# Design review: a minibinder against a DUF6916 domain-containing protein

Target, a DUF6916 domain-containing protein from Gammaproteobacteria: MYPMPSYALLSEAVGQSFHLWLSPEQVLPVELLGVEEGIAMTPRHHCYHAHFVLPPQCSLPQDVYRLGPPGEEGWALLLTPGQPVEDGRHVLQAVFHTDRPA

Starting binder: QNLSFKELKERLEQAVQVLLEKKGLGEEKVKEIVKEAKKLLDEPEPDPDKVREFIKEIWEFIKQ

A model of the two together, with the target as the first chain:
């Protein structure tokens, strides 16, 4: 089990590079564009969305990918396509739904 | 109650992500659920009742 990143941790990492594993031997560098709060299923949970931009001319289908900071094992995340940025680069979104801190 | 397709898909994504985080679940069953979830998420206009029921099934599985 890989502990999921907190909203605070992701917010502090905006603009940083993350590695998305395409295969055990192949990594794609992606950039964290931003983190936005979402609507959680309960008041005791926190929902937030992270948006990762892909390199130019790259496109990936919706799937579960392993993604995390460089050199880290990372997290299993369901990544779904989001709205491309203005220069046309594709975006993948992760949805997080974690317990709120006490 | 009358969630848009976008909102229903987000609720499905939330349930799947919690499923991926949960320890102690059978790996093969998790793979089956994720495969079905991906199919529903890829449909432009999935049957909303099927999506709602599948979300409920995921939460019941997580709860055990």

All structures and changes in binding described here were computed, not measured.

## The loop after helix 1 and the helix 2 contact

The first candidate carried Lys22Glu+Leu25Pro, at two binder positions with no steady hold on the target. Predicted binding improved, and this became the template, the best design so far and the basis for further substitutions. Pro25 rested against target Ala76 and binder Val34 met target Val64, while Glu22 stayed unengaged. Proline may have stiffened the loop in a useful shape, though neither substitution was tested alone.

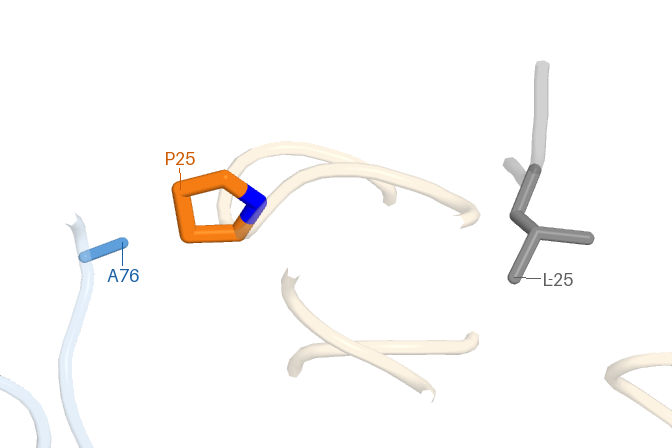
Leu25Pro near target Ala76, with the old binder laid onto the new pose, the old side chain in gray, the new in orange and target residues in blue. Each close-up shows one of several predicted models, with close polar atoms joined by dashes; only those that persist from model to model count as bonds in the text.

Lys38Gln replaced a helix 2 lysine that lay against target Asp63 and formed a salt bridge with it. The change was predicted to destabilize the complex. Glutamine still hydrogen-bonded to Asp63, but that neutral bond apparently did not make up for the lost charge pair.

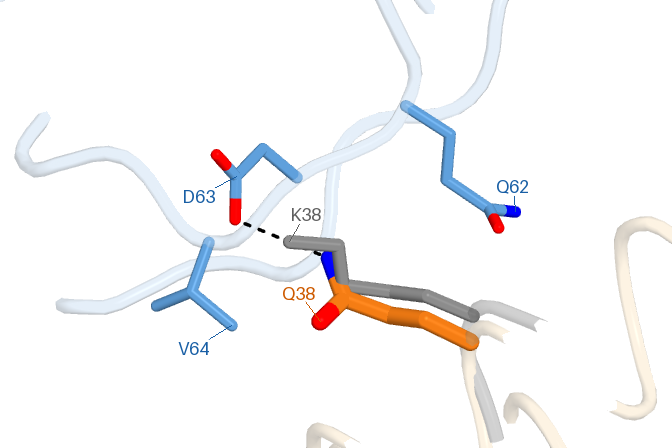
Lys38Gln beside target Gln62, Asp63 and Val64.

## Helix 1 along the target's strands

Leu20Phe+Pro25Ala altered the binder residues touching target Val64 and Ala76, respectively. Predicted binding was sharply reduced. Phe20 reached target Val64, Ala76 and Leu77, but Ala25 only grazed Ala76, and binder Val34 left Val64. The ring may have been too bulky, the loop may have loosened, or both.

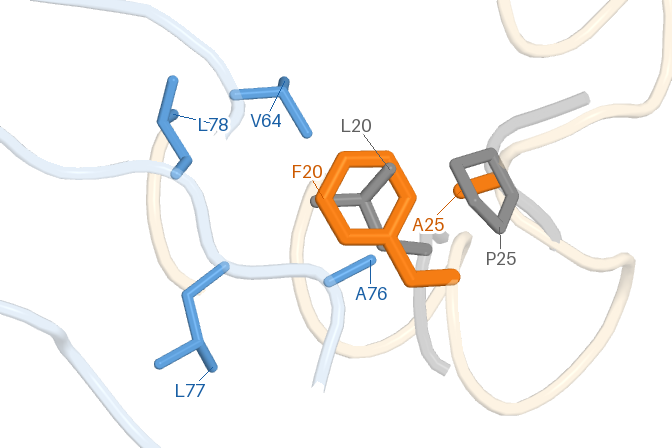
Leu20Phe+Pro25Ala with target Val64, Ala76, Leu77 and Leu78.

Gln17Asn shortened a side chain that hydrogen-bonded to the backbone of target Ala76 and Leu78 and touched Leu77. Predicted binding was essentially unchanged, and the template kept glutamine. Asparagine bonded to the backbone of target Leu78 and Val95 while contacting Leu77 and Leu78, so the shorter amide seemed to trade one set of backbone partners for a comparable one.

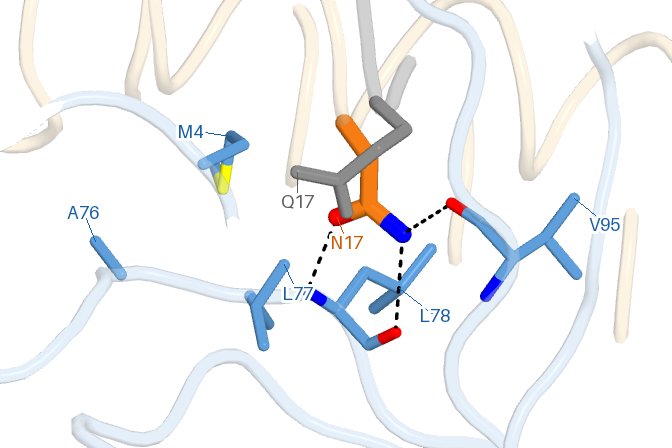
Gln17Asn with target Ala76, Leu77, Leu78 and Val95.

Gln17Arg+Lys38Leu exchanged that same glutamine along with the lysine paired with target Asp63. The pair was predicted to destabilize the complex severely. Arg17 spread over target Met4, Val95 and Phe96, keeping the backbone bond to Ala76 but not to Leu78. Leu38 touched target Gln62 and Asp63 without a salt bridge. Either lost polar interaction could have contributed.

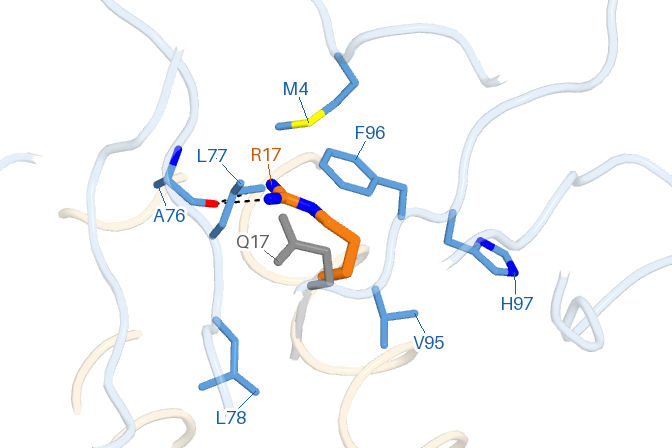
Gln17Arg among target Met4, Ala76, Leu78, Val95 and Phe96.

In Arg11Leu+Glu13Lys, the outgoing arginine only brushed target Ile39, Ala40 and Met41, while the glutamate touched target Leu78 and hydrogen-bonded to Thr80. Predicted binding was greatly reduced. The binder could not be placed reliably, so no contacts were available to explain the loss or assign it to either substitution.

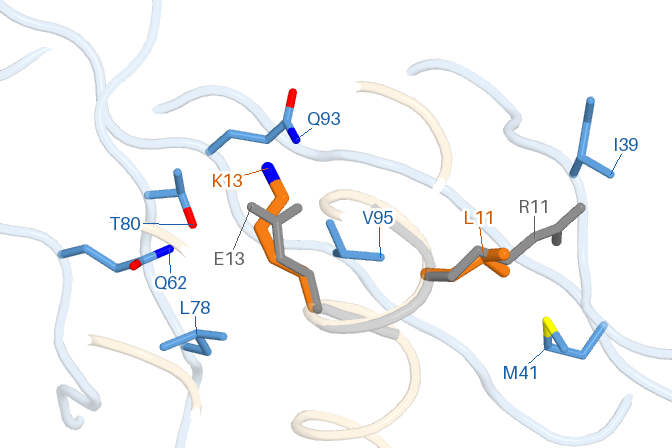
Arg11Leu+Glu13Lys laid onto the earlier design's pose, near target Ile39, Met41, Leu78 and Thr80.

Glu13Asp kept the charge but shortened the side chain that reached target Leu78 and Thr80. This reduced predicted binding. Aspartate lost both contacts and touched target Val95 instead, suggesting that reach mattered at this position.

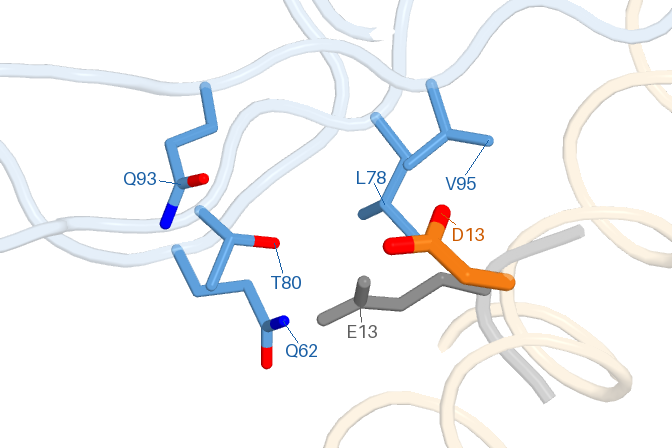
Glu13Asp with target Leu78, Thr80 and Val95.

## The target's N-terminus and the Asp63–Val64 patch

Glu21His+Glu22Asp changed one binder glutamate that lay against target Met4 and another with no lasting contact. The candidate left predicted binding about the same and was not kept. His21 touched target Met1 as well as Met4, to no evident benefit, and Asp22 remained free.

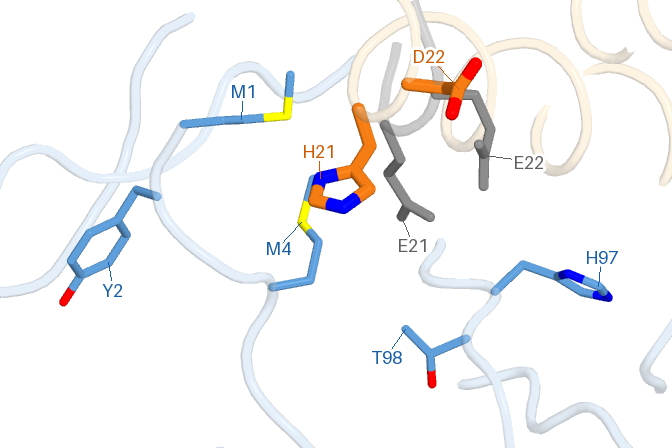
Glu21His+Glu22Asp near target Met1, Tyr2 and Met4.

Glu22Ile put a hydrophobic side chain at that unengaged binder position. Predicted binding was effectively unchanged, and Glu22 stayed. Isoleucine found no steady partner either, consistent with a position outside the interface.

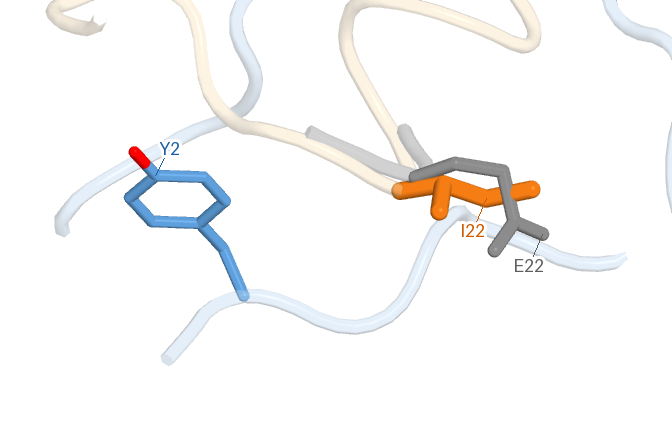
Glu22Ile with target Tyr2.

Lys38Tyr placed an aromatic residue where lysine had paired with target Asp63. A large reduction in predicted binding followed. Tyrosine touched Asp63 and hydrogen-bonded both to it and to the backbone of target Val64. These bonds probably failed to offset the missing salt bridge and the cost of fitting a rigid ring.

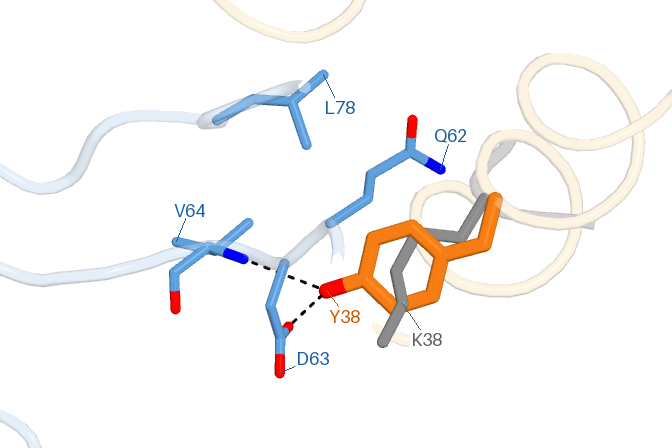
Lys38Tyr beside target Gln62, Asp63, Val64 and Leu78.

Glu21Ala trimmed the side chain lying against target Met4 to a methyl group. It was predicted to stabilize the complex and entered the template. Ala21 kept the Met4 contact and gained a backbone-to-backbone hydrogen bond with target Tyr2, while binder Leu20 reached target Leu77. The small side chain likely let the two main chains approach.

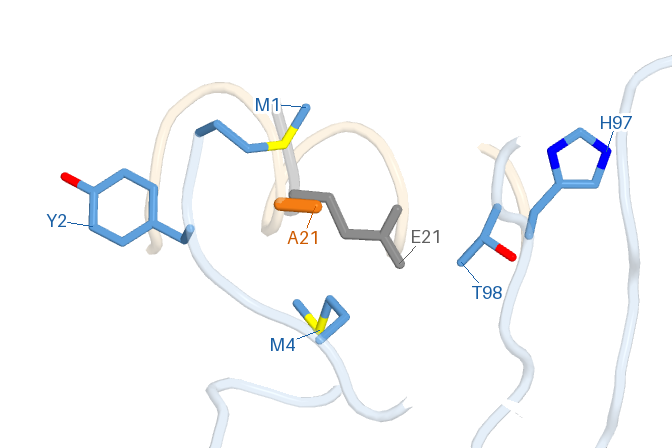
Glu21Ala near target Met1, Tyr2 and Met4.

Leu20Tyr+Lys23Met replaced the leucine seated on target Val64 and Leu77 and a lysine that just skimmed target Tyr2. Predicted binding was steeply reduced. No dependable bound arrangement emerged, although the earlier phenylalanine candidate suggested that a ring at binder position 20 might crowd the site.

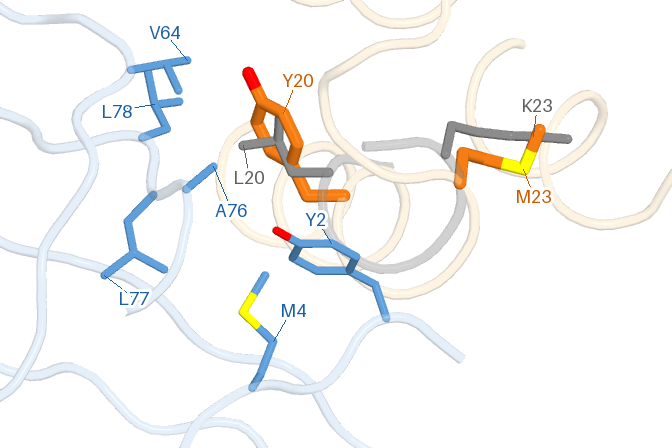
Leu20Tyr+Lys23Met with target Tyr2, Val64, Ala76 and Leu77.

Leu20Tyr+Ala37Leu combined the same tyrosine with a change to a helix 2 alanine that had no steady target contact. This was predicted to destabilize the complex greatly, and the binder's placement was again uncertain. Every candidate with an aromatic residue at position 20 had fared badly, pointing to a size limit, though each carried a second substitution.

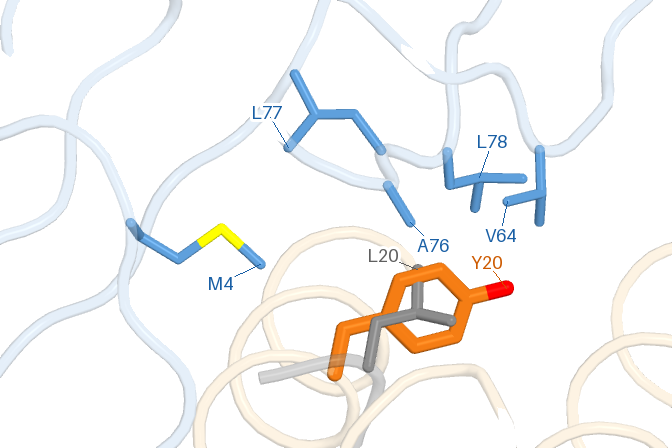
Leu20Tyr with target Val64, Ala76, Leu77 and Leu78.

Ala21Thr+Lys38Glu changed the alanine that met target Tyr2 and Met4, and the lysine bridging to target Asp63. Predicted binding was reduced. Thr21 still touched Met4 but lost the backbone bond to Tyr2. Glu38 bonded through its backbone to target Gln62 but set a negative charge beside Asp63. Both the lost bond and the repulsion were plausible causes.

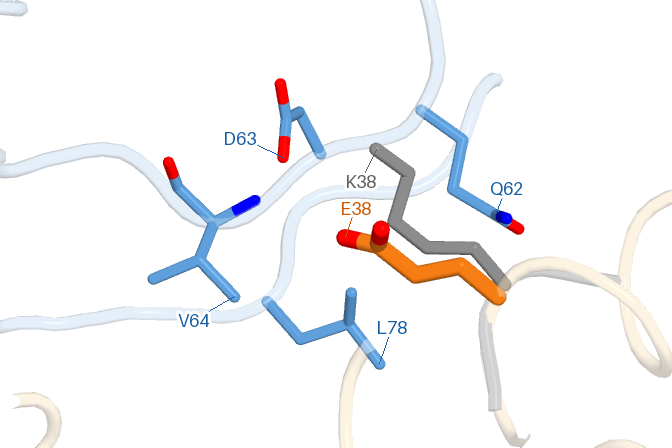
Lys38Glu beside target Gln62, Asp63 and Val64.

## Around target Leu78 and the Met41 loop

Glu13Lys+Lys38Met replaced the glutamate that touched target Leu78 and Val95 and bonded to Thr80, together with the lysine paired with target Asp63. Predicted binding improved, and both substitutions joined the template. Lys13 lay across target Leu78, Thr80 and Val95 and hydrogen-bonded to Thr80 and Gln93. Met38 contacted target Gln62, Asp63 and Leu78, its backbone bonding to Gln62.

Two long, flexible side chains around target Leu78 may have outweighed the lost salt bridge, though their shares could not be separated. Lys13 had earlier fared badly alongside Arg11Leu, so that loss probably involved Leu11 or the different sequence background.

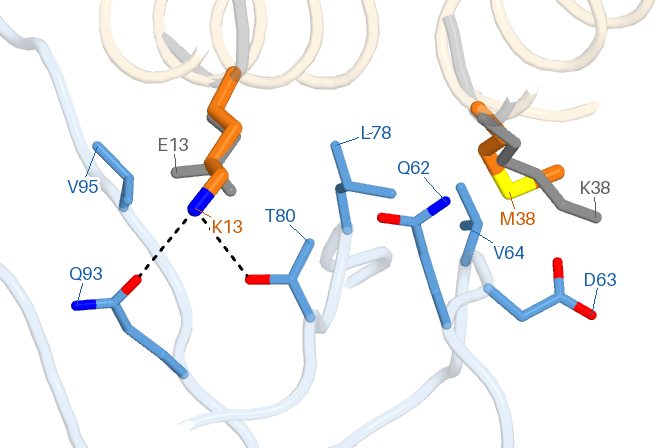
Glu13Lys+Lys38Met with target Gln62, Asp63, Leu78, Thr80, Gln93 and Val95.

Arg11Phe+Gln17Asn altered the arginine now resting on target Met41 and the glutamine that bonded to the backbone of target Ala76 and Leu78 while touching Leu77 and Phe96. The combination strongly reduced predicted binding. Phe11 touched target Ile39 and Met41, while Asn17 again shifted a backbone bond from Ala76 to Val95 and did not reach Phe96. Asparagine had been tolerated before, but that tolerance may not have extended to this setting.

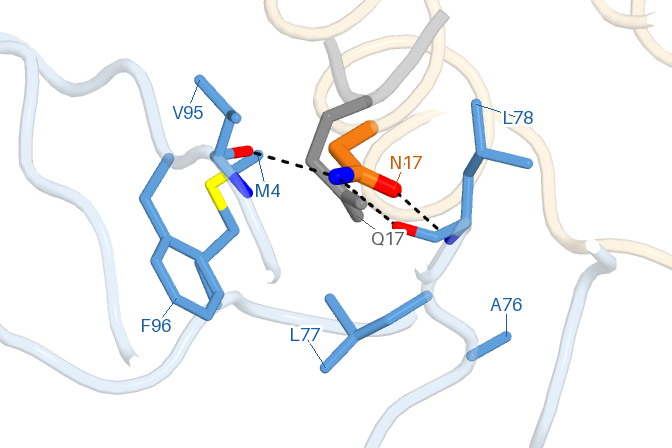
Gln17Asn among target Ala76, Leu77, Leu78, Val95 and Phe96.

Arg11Phe+Asp49Gln changed the arginine on target Met41 and a helix 3 aspartate with no steady target partner. The candidate was predicted to destabilize the complex. Phe11 kept the Met41 contact, binder Gln14 gained a bond to the Met41 backbone, and binder Trp59 touched target His97. These additions did not explain the decline.

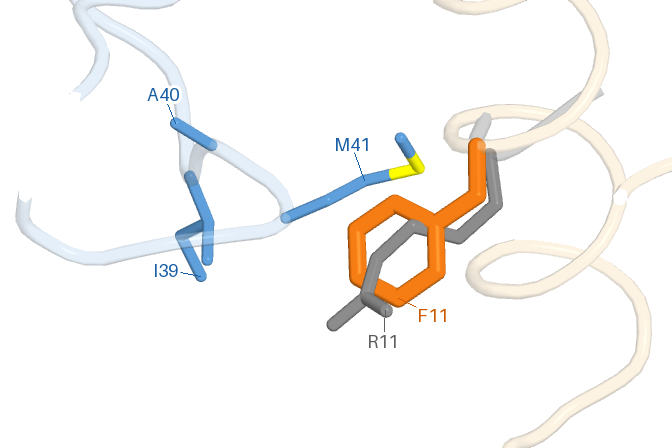
Arg11Phe beside target Ile39, Ala40 and Met41.

Arg11Phe+Lys35Arg joined the same replacement to a conservative change at an unengaged helix 2 position. Predicted binding was again reduced. Phe11 touched target Met41, binder Gln14 bonded to its backbone, and Arg35 stayed free, while binder Lys13 lost its packing against target Thr80. Although never isolated, phenylalanine was the common factor, so this target loop may have suited a flexible, polar neighbor better.

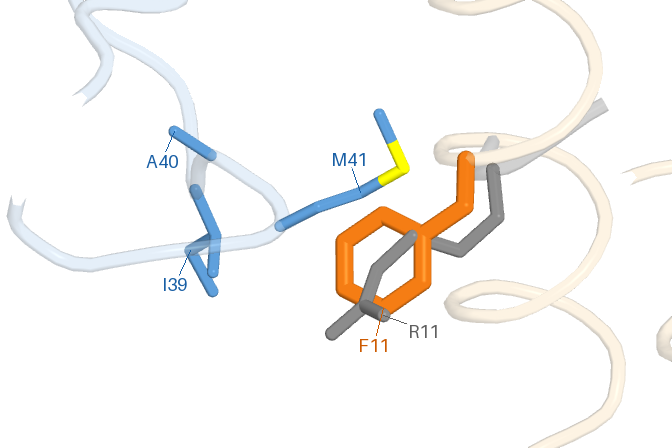
Arg11Phe with target Ile39, Ala40 and Met41.

## The whole interface

The best design carried Glu13Lys+Glu21Ala+Lys22Glu+Leu25Pro+Lys38Met, and its predicted binding was greatly improved over the start, with a confidently modelled interface.

Final binder: QNLSFKELKERLKQAVQVLLAEKGPGEEKVKEIVKEAMKLLDEPEPDPDKVREFIKEIWEFIKQ

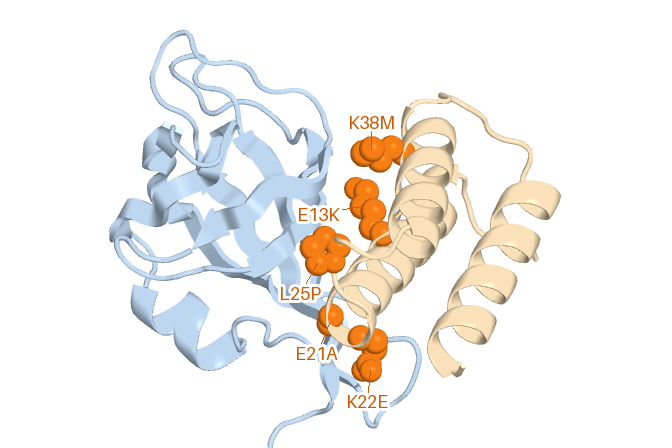
The final complex, with the target in pale blue, the binder in pale orange and side chains that differ from the start as orange spheres.

The predictions favored a binder with helix 1 laid across the target's strands. At its center, binder position 17 suited an amide able to bond to the target backbone, with glutamine the safer choice. Position 13 suited a side chain long enough to reach target Leu78 and Thr80. Further along, the favored residues were leucine at 20 against target Val64, a small alanine at 21 beside target Tyr2 and Met4, and probably proline at 25 against target Ala76. Binder Glu10, Gln14, Val16, Val18, Leu41, Asp42 and Trp59 also made contacts but were never varied, while position 22 tolerated varied chemistry.

At binder position 38, the predictions favored either lysine paired with target Asp63 or, better, methionine together with Lys13. They disfavored glutamine or tyrosine at 38 and aspartate at 13. On the weaker evidence of paired substitutions, they also argued against glutamate or leucine at 38, arginine at 17, aromatic rings at 20 and hydrophobic replacements for Arg11.